Side-chain changes in a minibinder against a Burkholderiales cupin

Target, a cupin from Burkholderiales: MKGGGPIRHRPRPSLHPTGTDILHDVIDTDRDAFVAALAGEGFDEVVTVAREPDEALDVHAHPFEAKALILEGELTIRTGETEQHYRAGDIFHLRANEAHSERYGPAGVRYLVGRK

Starting minibinder: QVIDEAEIAAALERMLLRALEGEPVSVEEEVAKLGPRSRRRFREFVRRHGVSFEALLEYMKDYYPAYYRRFLRRLRRRR

Computed backbone of the complex, before any changes:
């Protein structure tokens, strides 16, 4: 077998913004796949989280590992001096006890998170 | 299967308010609303620390800091 036959970077789905059913179907497919992947990674609890527009949480940590798929809106996570920005379809991953702060966009944020 | 964090927070808030009022905390009723990992974690915490207002508040601060801050704002309005 020739090596490297990996499927190239997947293009984002081409969406026609006139149909909420189409957008809903795409998001549901990504959600289902994410939940399945979480189960395979030992995340046995999955939680839906929503945060208010333009709010923030100061530096904190939690005693669980978190891996999340952004469903709607935006989230900025700061770890030390590094900031990462997340939009719908993006995934964030925080280790247990990793210090971070959070900031939410003008439409808030909603995400699906596995915790262990 | 998938749990809304707001429902977890509401369960904790109900327990906190009952503890504050000196009423029995409905632990088993509220725990049934948690996912399996949260249920195990909370039961372990209760076993070690009890269900006093202070213990429950510390738990909320550690695991649900956004709702912890929201809950504190609500308490200030009671005074």

All structures and binding effects described here are computed, not measured.

1. The starting binder, our first parent sequence, receives E5S, R40N and P65S. Its Glu5 forms salt bridges with target Arg51 and Arg115, touches Val47 and Val49, and pairs backbones with Thr48. Binder Arg40 bridges to target Asp44, and Pro65 rests on target His60. The design is predicted to bind much more weakly. No reliable pose emerges, so the lost charge pairs are only a plausible cause.

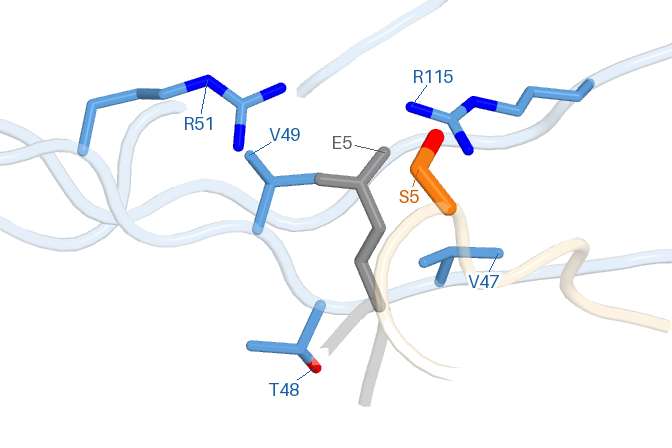
E5S overlaid on the parent pose, with the old side chain gray, the new one orange, and target residues, including Arg51 and Arg115, blue. Throughout, dashed lines are the polar contacts of just the one model drawn; the description keeps to bonds found in a majority of the models.

2. D4L and E5F replace Asp4, which grazes target Val47 and Thr48, and the arginine-binding Glu5. The pair is predicted to diminish binding sharply. Again the binder cannot be placed with confidence; trading two acids for hydrophobic groups may suit the nearby target arginines poorly.

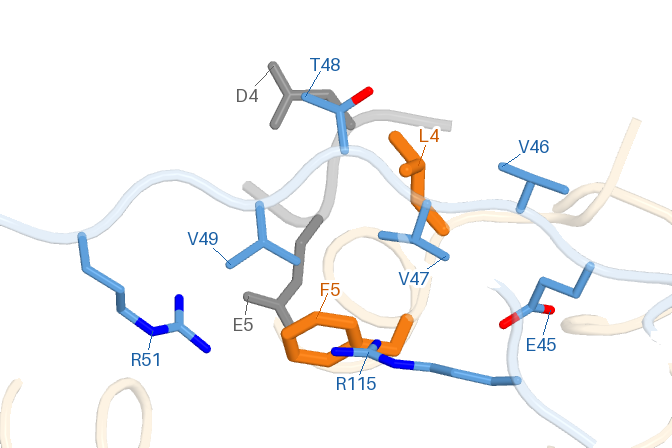
D4L and E5F overlaid on the parent pose, near target Val47, Thr48 and Arg51.

3. S38K alters a serine hydrogen-bonded to target Glu45, and A66I an alanine lying against target Arg51 and Leu57. Together they are predicted to be harmful. Lys38 gains a salt bridge to target Glu45 and Ile66 reaches target Glu55, but binder Pro65 leaves target His60. Extra bulk at position 66 may shift its helix.

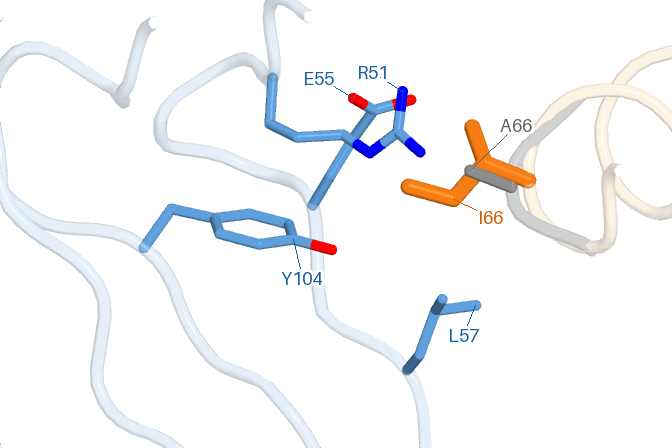
A66I beside target Arg51, Glu55 and Leu57.

4. Next come V2I, R37A and R69Q. Val2 touches target Val46 and Leu112; Arg37 contacts target Asp44, Glu45 and Lys116; Arg69 leans on target Leu57. This design is predicted to bind more tightly and becomes the parent sequence. Ile2 keeps valine's partners, Ala37 retains only Glu45, and Gln69 adds a hydrogen bond to the backbone of target Asp58. Binder Arg41, Asp62 and Tyr63 also engage target Glu45, Pro63 and Arg115, respectively. The new polar contacts may help, though no single change can be credited.

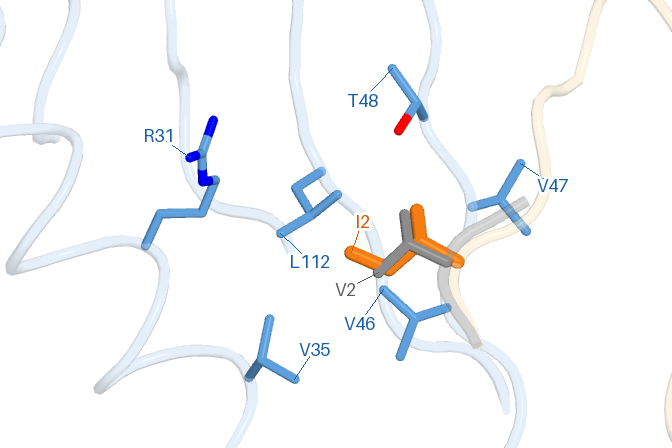
V2I beside target Val46 and Leu112.

5. A19N affects a helix residue with no stable target contact, while D62G removes the side chain resting on target Pro63. The model predicts weaker binding. Gly62 only skims the target loop from Ala61 to Phe64. Reduced packing could be responsible, as could placing two poor helix formers in helices.

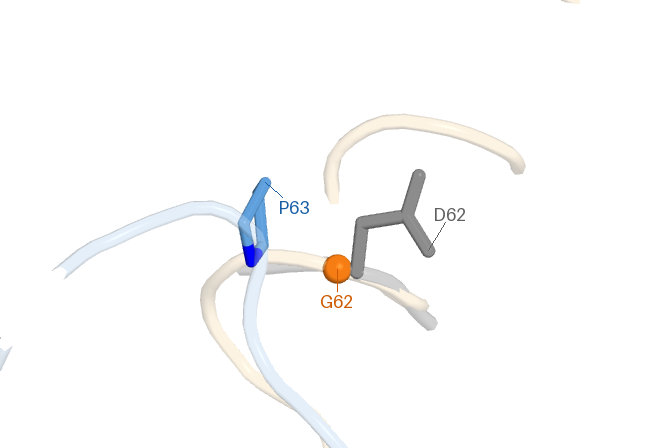
D62G beside target Pro63.

6. D62G, at the same Pro63 contact, now accompanies K33R and R39A, both at positions without lasting target contacts. The combination is predicted to diminish binding. Arg33 and Ala39 find no partners, and Gly62 again hardly reaches the loop, making the shared change a reasonable suspect.

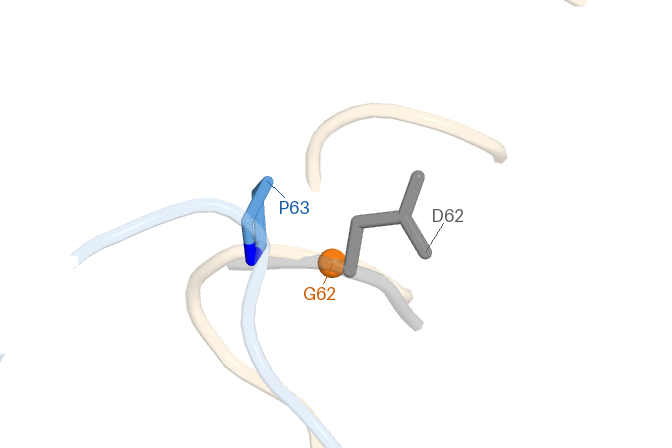
D62G with target Pro63.

7. D4S and Q69F replace the lightly engaged Asp4 and the glutamine contacting target Leu57 and Asp58. They are predicted to be harmless but bring no gain, so the parent sequence stays. Ser4 brushes target Thr48, while Phe69 keeps Leu57 and loses the hydrogen bond. Aromatic packing on leucine may compensate.

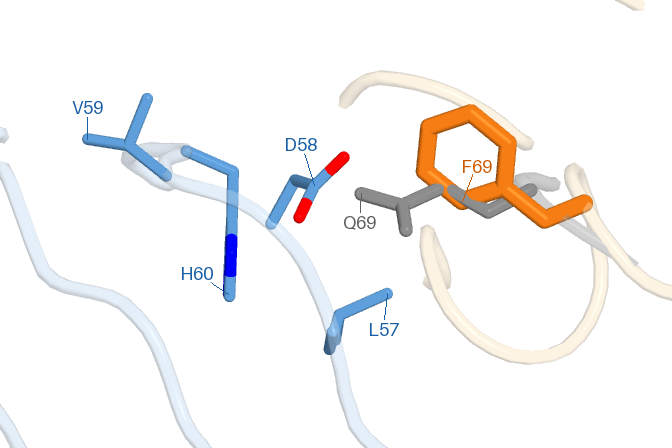
Q69F beside target Leu57 and Asp58.

8. R41Y, A66Q and Q69V alter the salt bridge to target Glu45, the alanine against target Arg51 and Leu57, and the glutamine at Leu57 and Asp58. Predicted binding is far weaker. Gln66 hydrogen-bonds to target Arg51, Glu102 and Tyr104, but Tyr41 scarcely meets Glu45 and Val69 scarcely meets Leu57. The added bonds apparently cannot repay the lost charge pairing and packing.

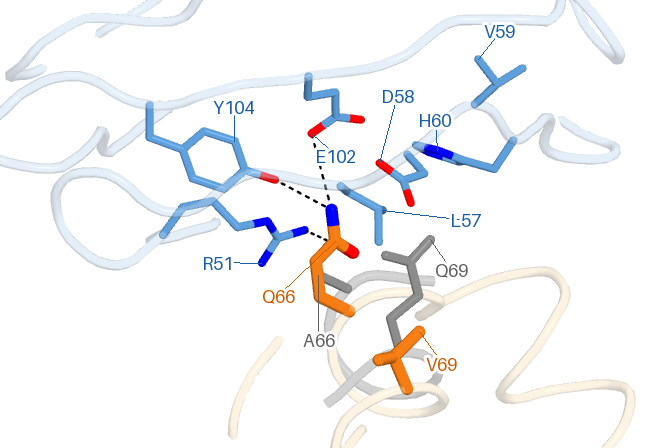
A66Q and Q69V among target Arg51, Leu57, Glu102 and Tyr104.

9. A9G and V31A shrink residues in the binder's first and second helices, neither in steady contact with the target. They are predicted to boost binding, and both are kept. The new residues also lack target contacts, but binder Ile2 gains target Val47 and Ile3 gains target Glu45, while Glu5 loses its Arg115 bridge. The binder may settle differently, though the contacts give no clear explanation.

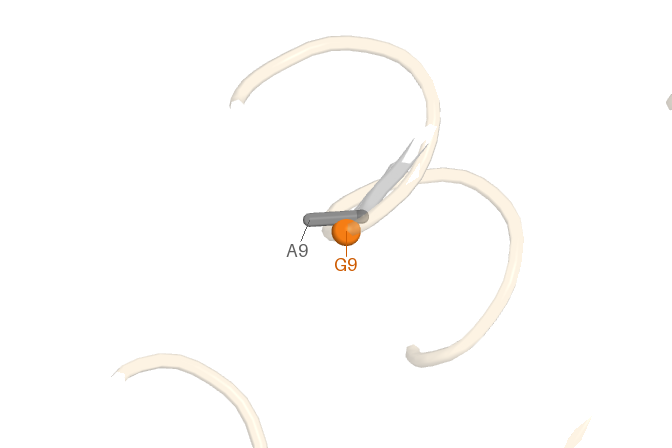
A9G, with no target residue close enough to draw.

10. I2V shortens the side chain on target Val46, Val47 and Leu112, and Q69E charges the one bonded to target Asp58. This pair is predicted to be harmful. Val2 loses Leu112, and Glu69 keeps only Leu57. Both could matter: valine covers less surface, and glutamate lacks the amide's hydrogen-bond donor and may repel Asp58.

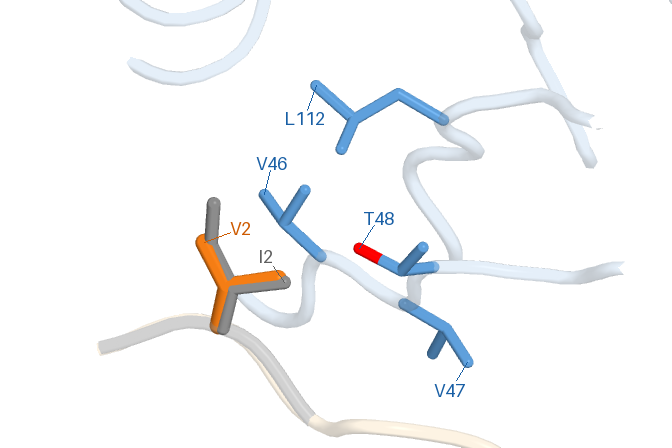
I2V beside target Val46, Val47 and Leu112.

11. I2L, E5D and A66G change Ile2 on that hydrophobic patch, Glu5 along target Val47 to Arg51, and Ala66 on target Arg51 and Leu57. The design is predicted to bind much more weakly. Leu2 and Asp5 both lose Val47, although Asp5 keeps the salt bridge, and Gly66 makes almost no contact. Glycine may both leave a gap and loosen its helix.

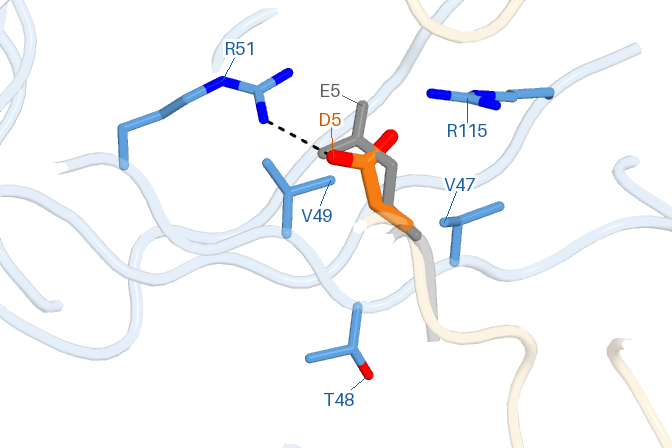
E5D beside target Val47, Thr48, Val49 and Arg51.

12. E5D returns at the Arg51 bridge, with F42L and V51P at binder positions lacking stable target contacts. The set is predicted to be helpful and enters the parent sequence. Asp5 holds target Thr48, Val49 and Arg51; binder Ile2 and Asp4 now pack against Thr48, and Pro65 against target Leu57. Aspartate is evidently tolerated, which suggests that I2L or A66G drove the loss in design 11.

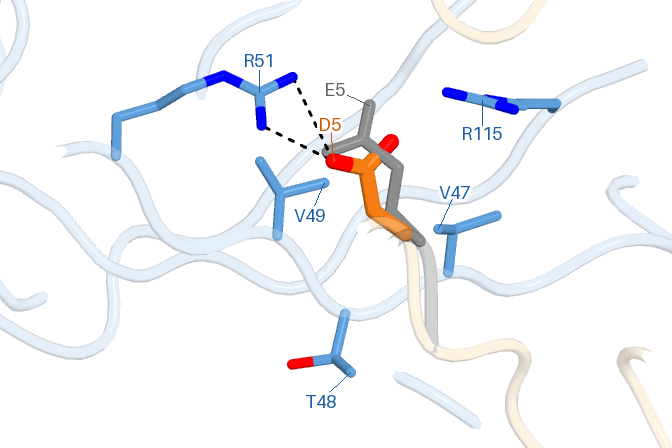
E5D with target Thr48, Val49 and Arg51.

13. I8V and R18A, at first-helix positions with no steady target partner in this parent, join D62G at the target Pro63 contact. Predicted binding is essentially unchanged, and the changes are not kept. Val8 and Ala18 stay off the target and Gly62 only grazes it, so the Asp62 contact seems dispensable in this combination.

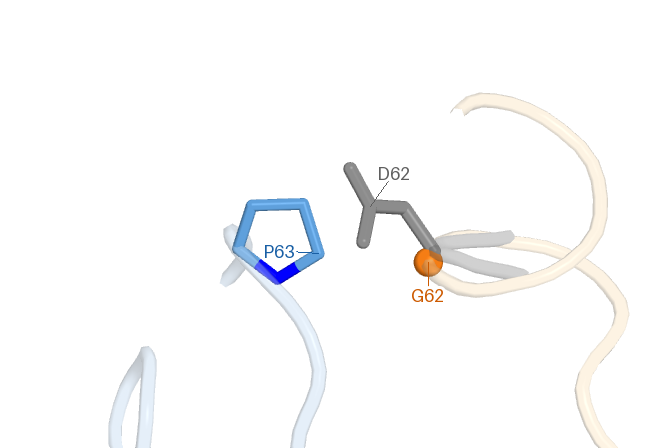
D62G near target Pro63.

14. D4L replaces the aspartate now against target Thr48, and Y64Q a tyrosine that just brushes target Arg115. They are predicted to diminish binding greatly, leaving no dependable pose. Both designs containing Leu4 fare badly, whereas serine is tolerated there, so hydrophobic bulk may be unwelcome. Tyr64 could also support the binder's fold.

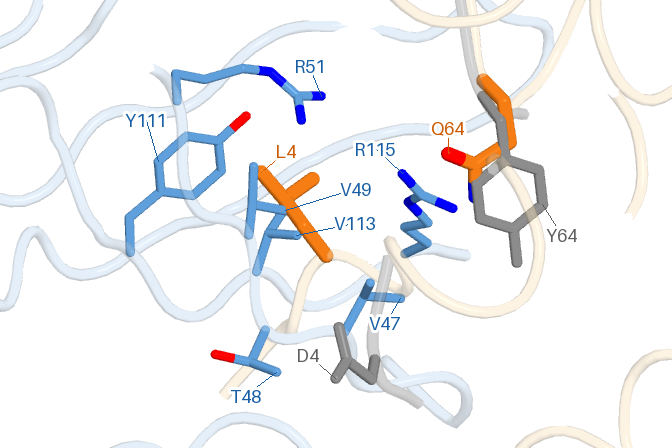
D4L and Y64Q overlaid on the parent pose, near target Thr48 and Arg115.

15. I2V, H49E and Q69A alter Ile2, which touches target Val46 through Thr48 and Leu112, the noncontacting His49, and Gln69 at target Leu57 and Asp58. The set is predicted to be very harmful. There is no trustworthy pose to inspect, but trimming two separate anchors at once is a plausible cause.

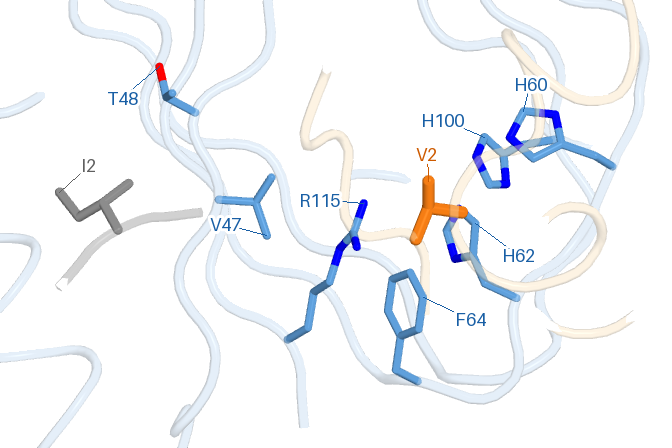
I2V overlaid on the parent pose, with target Val47 and Thr48 among the residues drawn.

16. R18A and D62G again replace the noncontacting Arg18 and the aspartate on target Pro63, this time keeping Ile8. The design is predicted to bind more weakly. Gly62 skims the loop as before, and binder Pro65 gains target His62. Comparison with design 13 suggests that I8V offsets the loss, for reasons the contacts do not reveal.

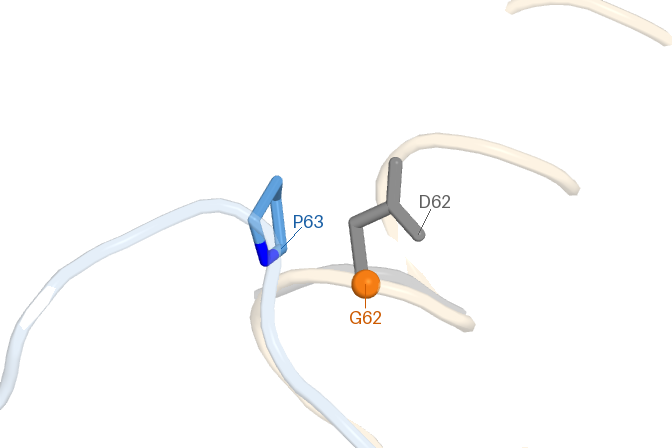
D62G next to target Pro63.

17. I2Q, D5E and E44R change the isoleucine on the target's hydrophobic patch, the aspartate paired with target Arg51, and a glutamate without a steady target partner. Much weaker binding is predicted. Glu5 regains target Val47, but Gln2 retains only target Val46, and binder Asp4 loses Thr48. Since Glu5 serves in earlier parents, the polar residue at position 2 is the likelier cause.

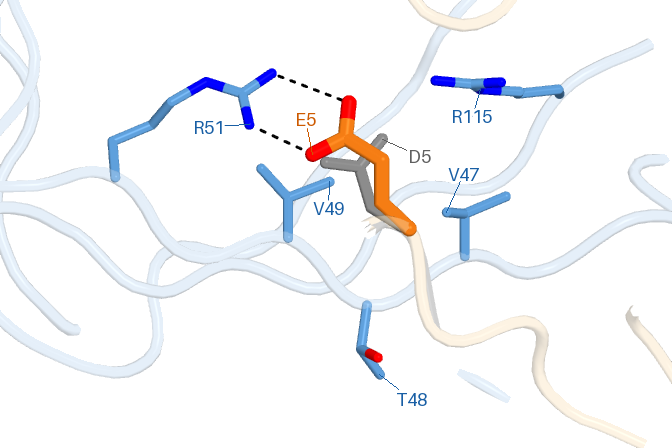
D5E beside target Val47, Val49 and Arg51.

The best sequence overall is design 12, predicted to bind far more tightly than the start, with a confidently modelled interface. It carries V2I, E5D, A9G, V31A, R37A, F42L, V51P and R69Q.

Final sequence: QIIDDAEIGAALERMLLRALEGEPVSVEEEAAKLGPASRRRLREFVRRHGPSFEALLEYMKDYYPAYYQRFLRRLRRRR

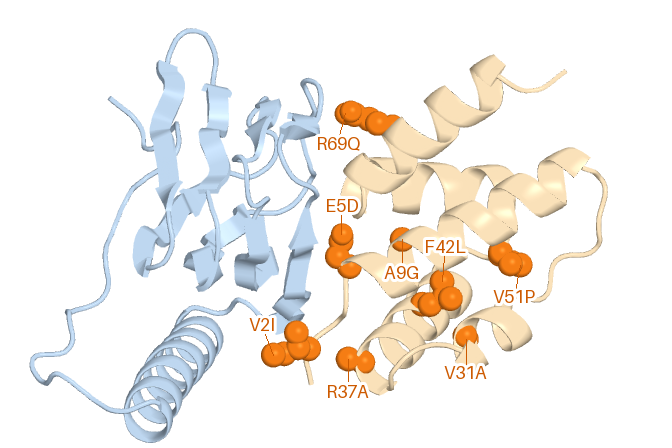
The final complex, with the target pale blue, the binder pale orange, and side chains that differ from the start as orange spheres.

The predictions favor a binder that pairs the backbone of positions 3 and 5 with the target strand at Val46 and Thr48. Alongside, they favor isoleucine at position 2 to cover target Val46, Val47 and Leu112, a small polar residue at 4, and either acid at 5 to meet target Arg51. Binder Arg41 complements target Glu45.

At the second patch, binder Asp62, Tyr63 and Pro65 lie against the target loop bearing Leu57, His60, Pro63 and Phe64. The predictions prefer alanine at position 66, and at 69 either glutamine, which reaches target Leu57 and Asp58, or phenylalanine, which packs against Leu57.

Changes to avoid, all judged in combinations, are a shorter or polar residue at binder position 2, leucine at 4, loss of the acid at 5, glycine or larger residues at 66, short or acidic residues at 69, and usually glycine at 62. Positions outside the interface also deserve attention, since changes there alone can improve predicted binding.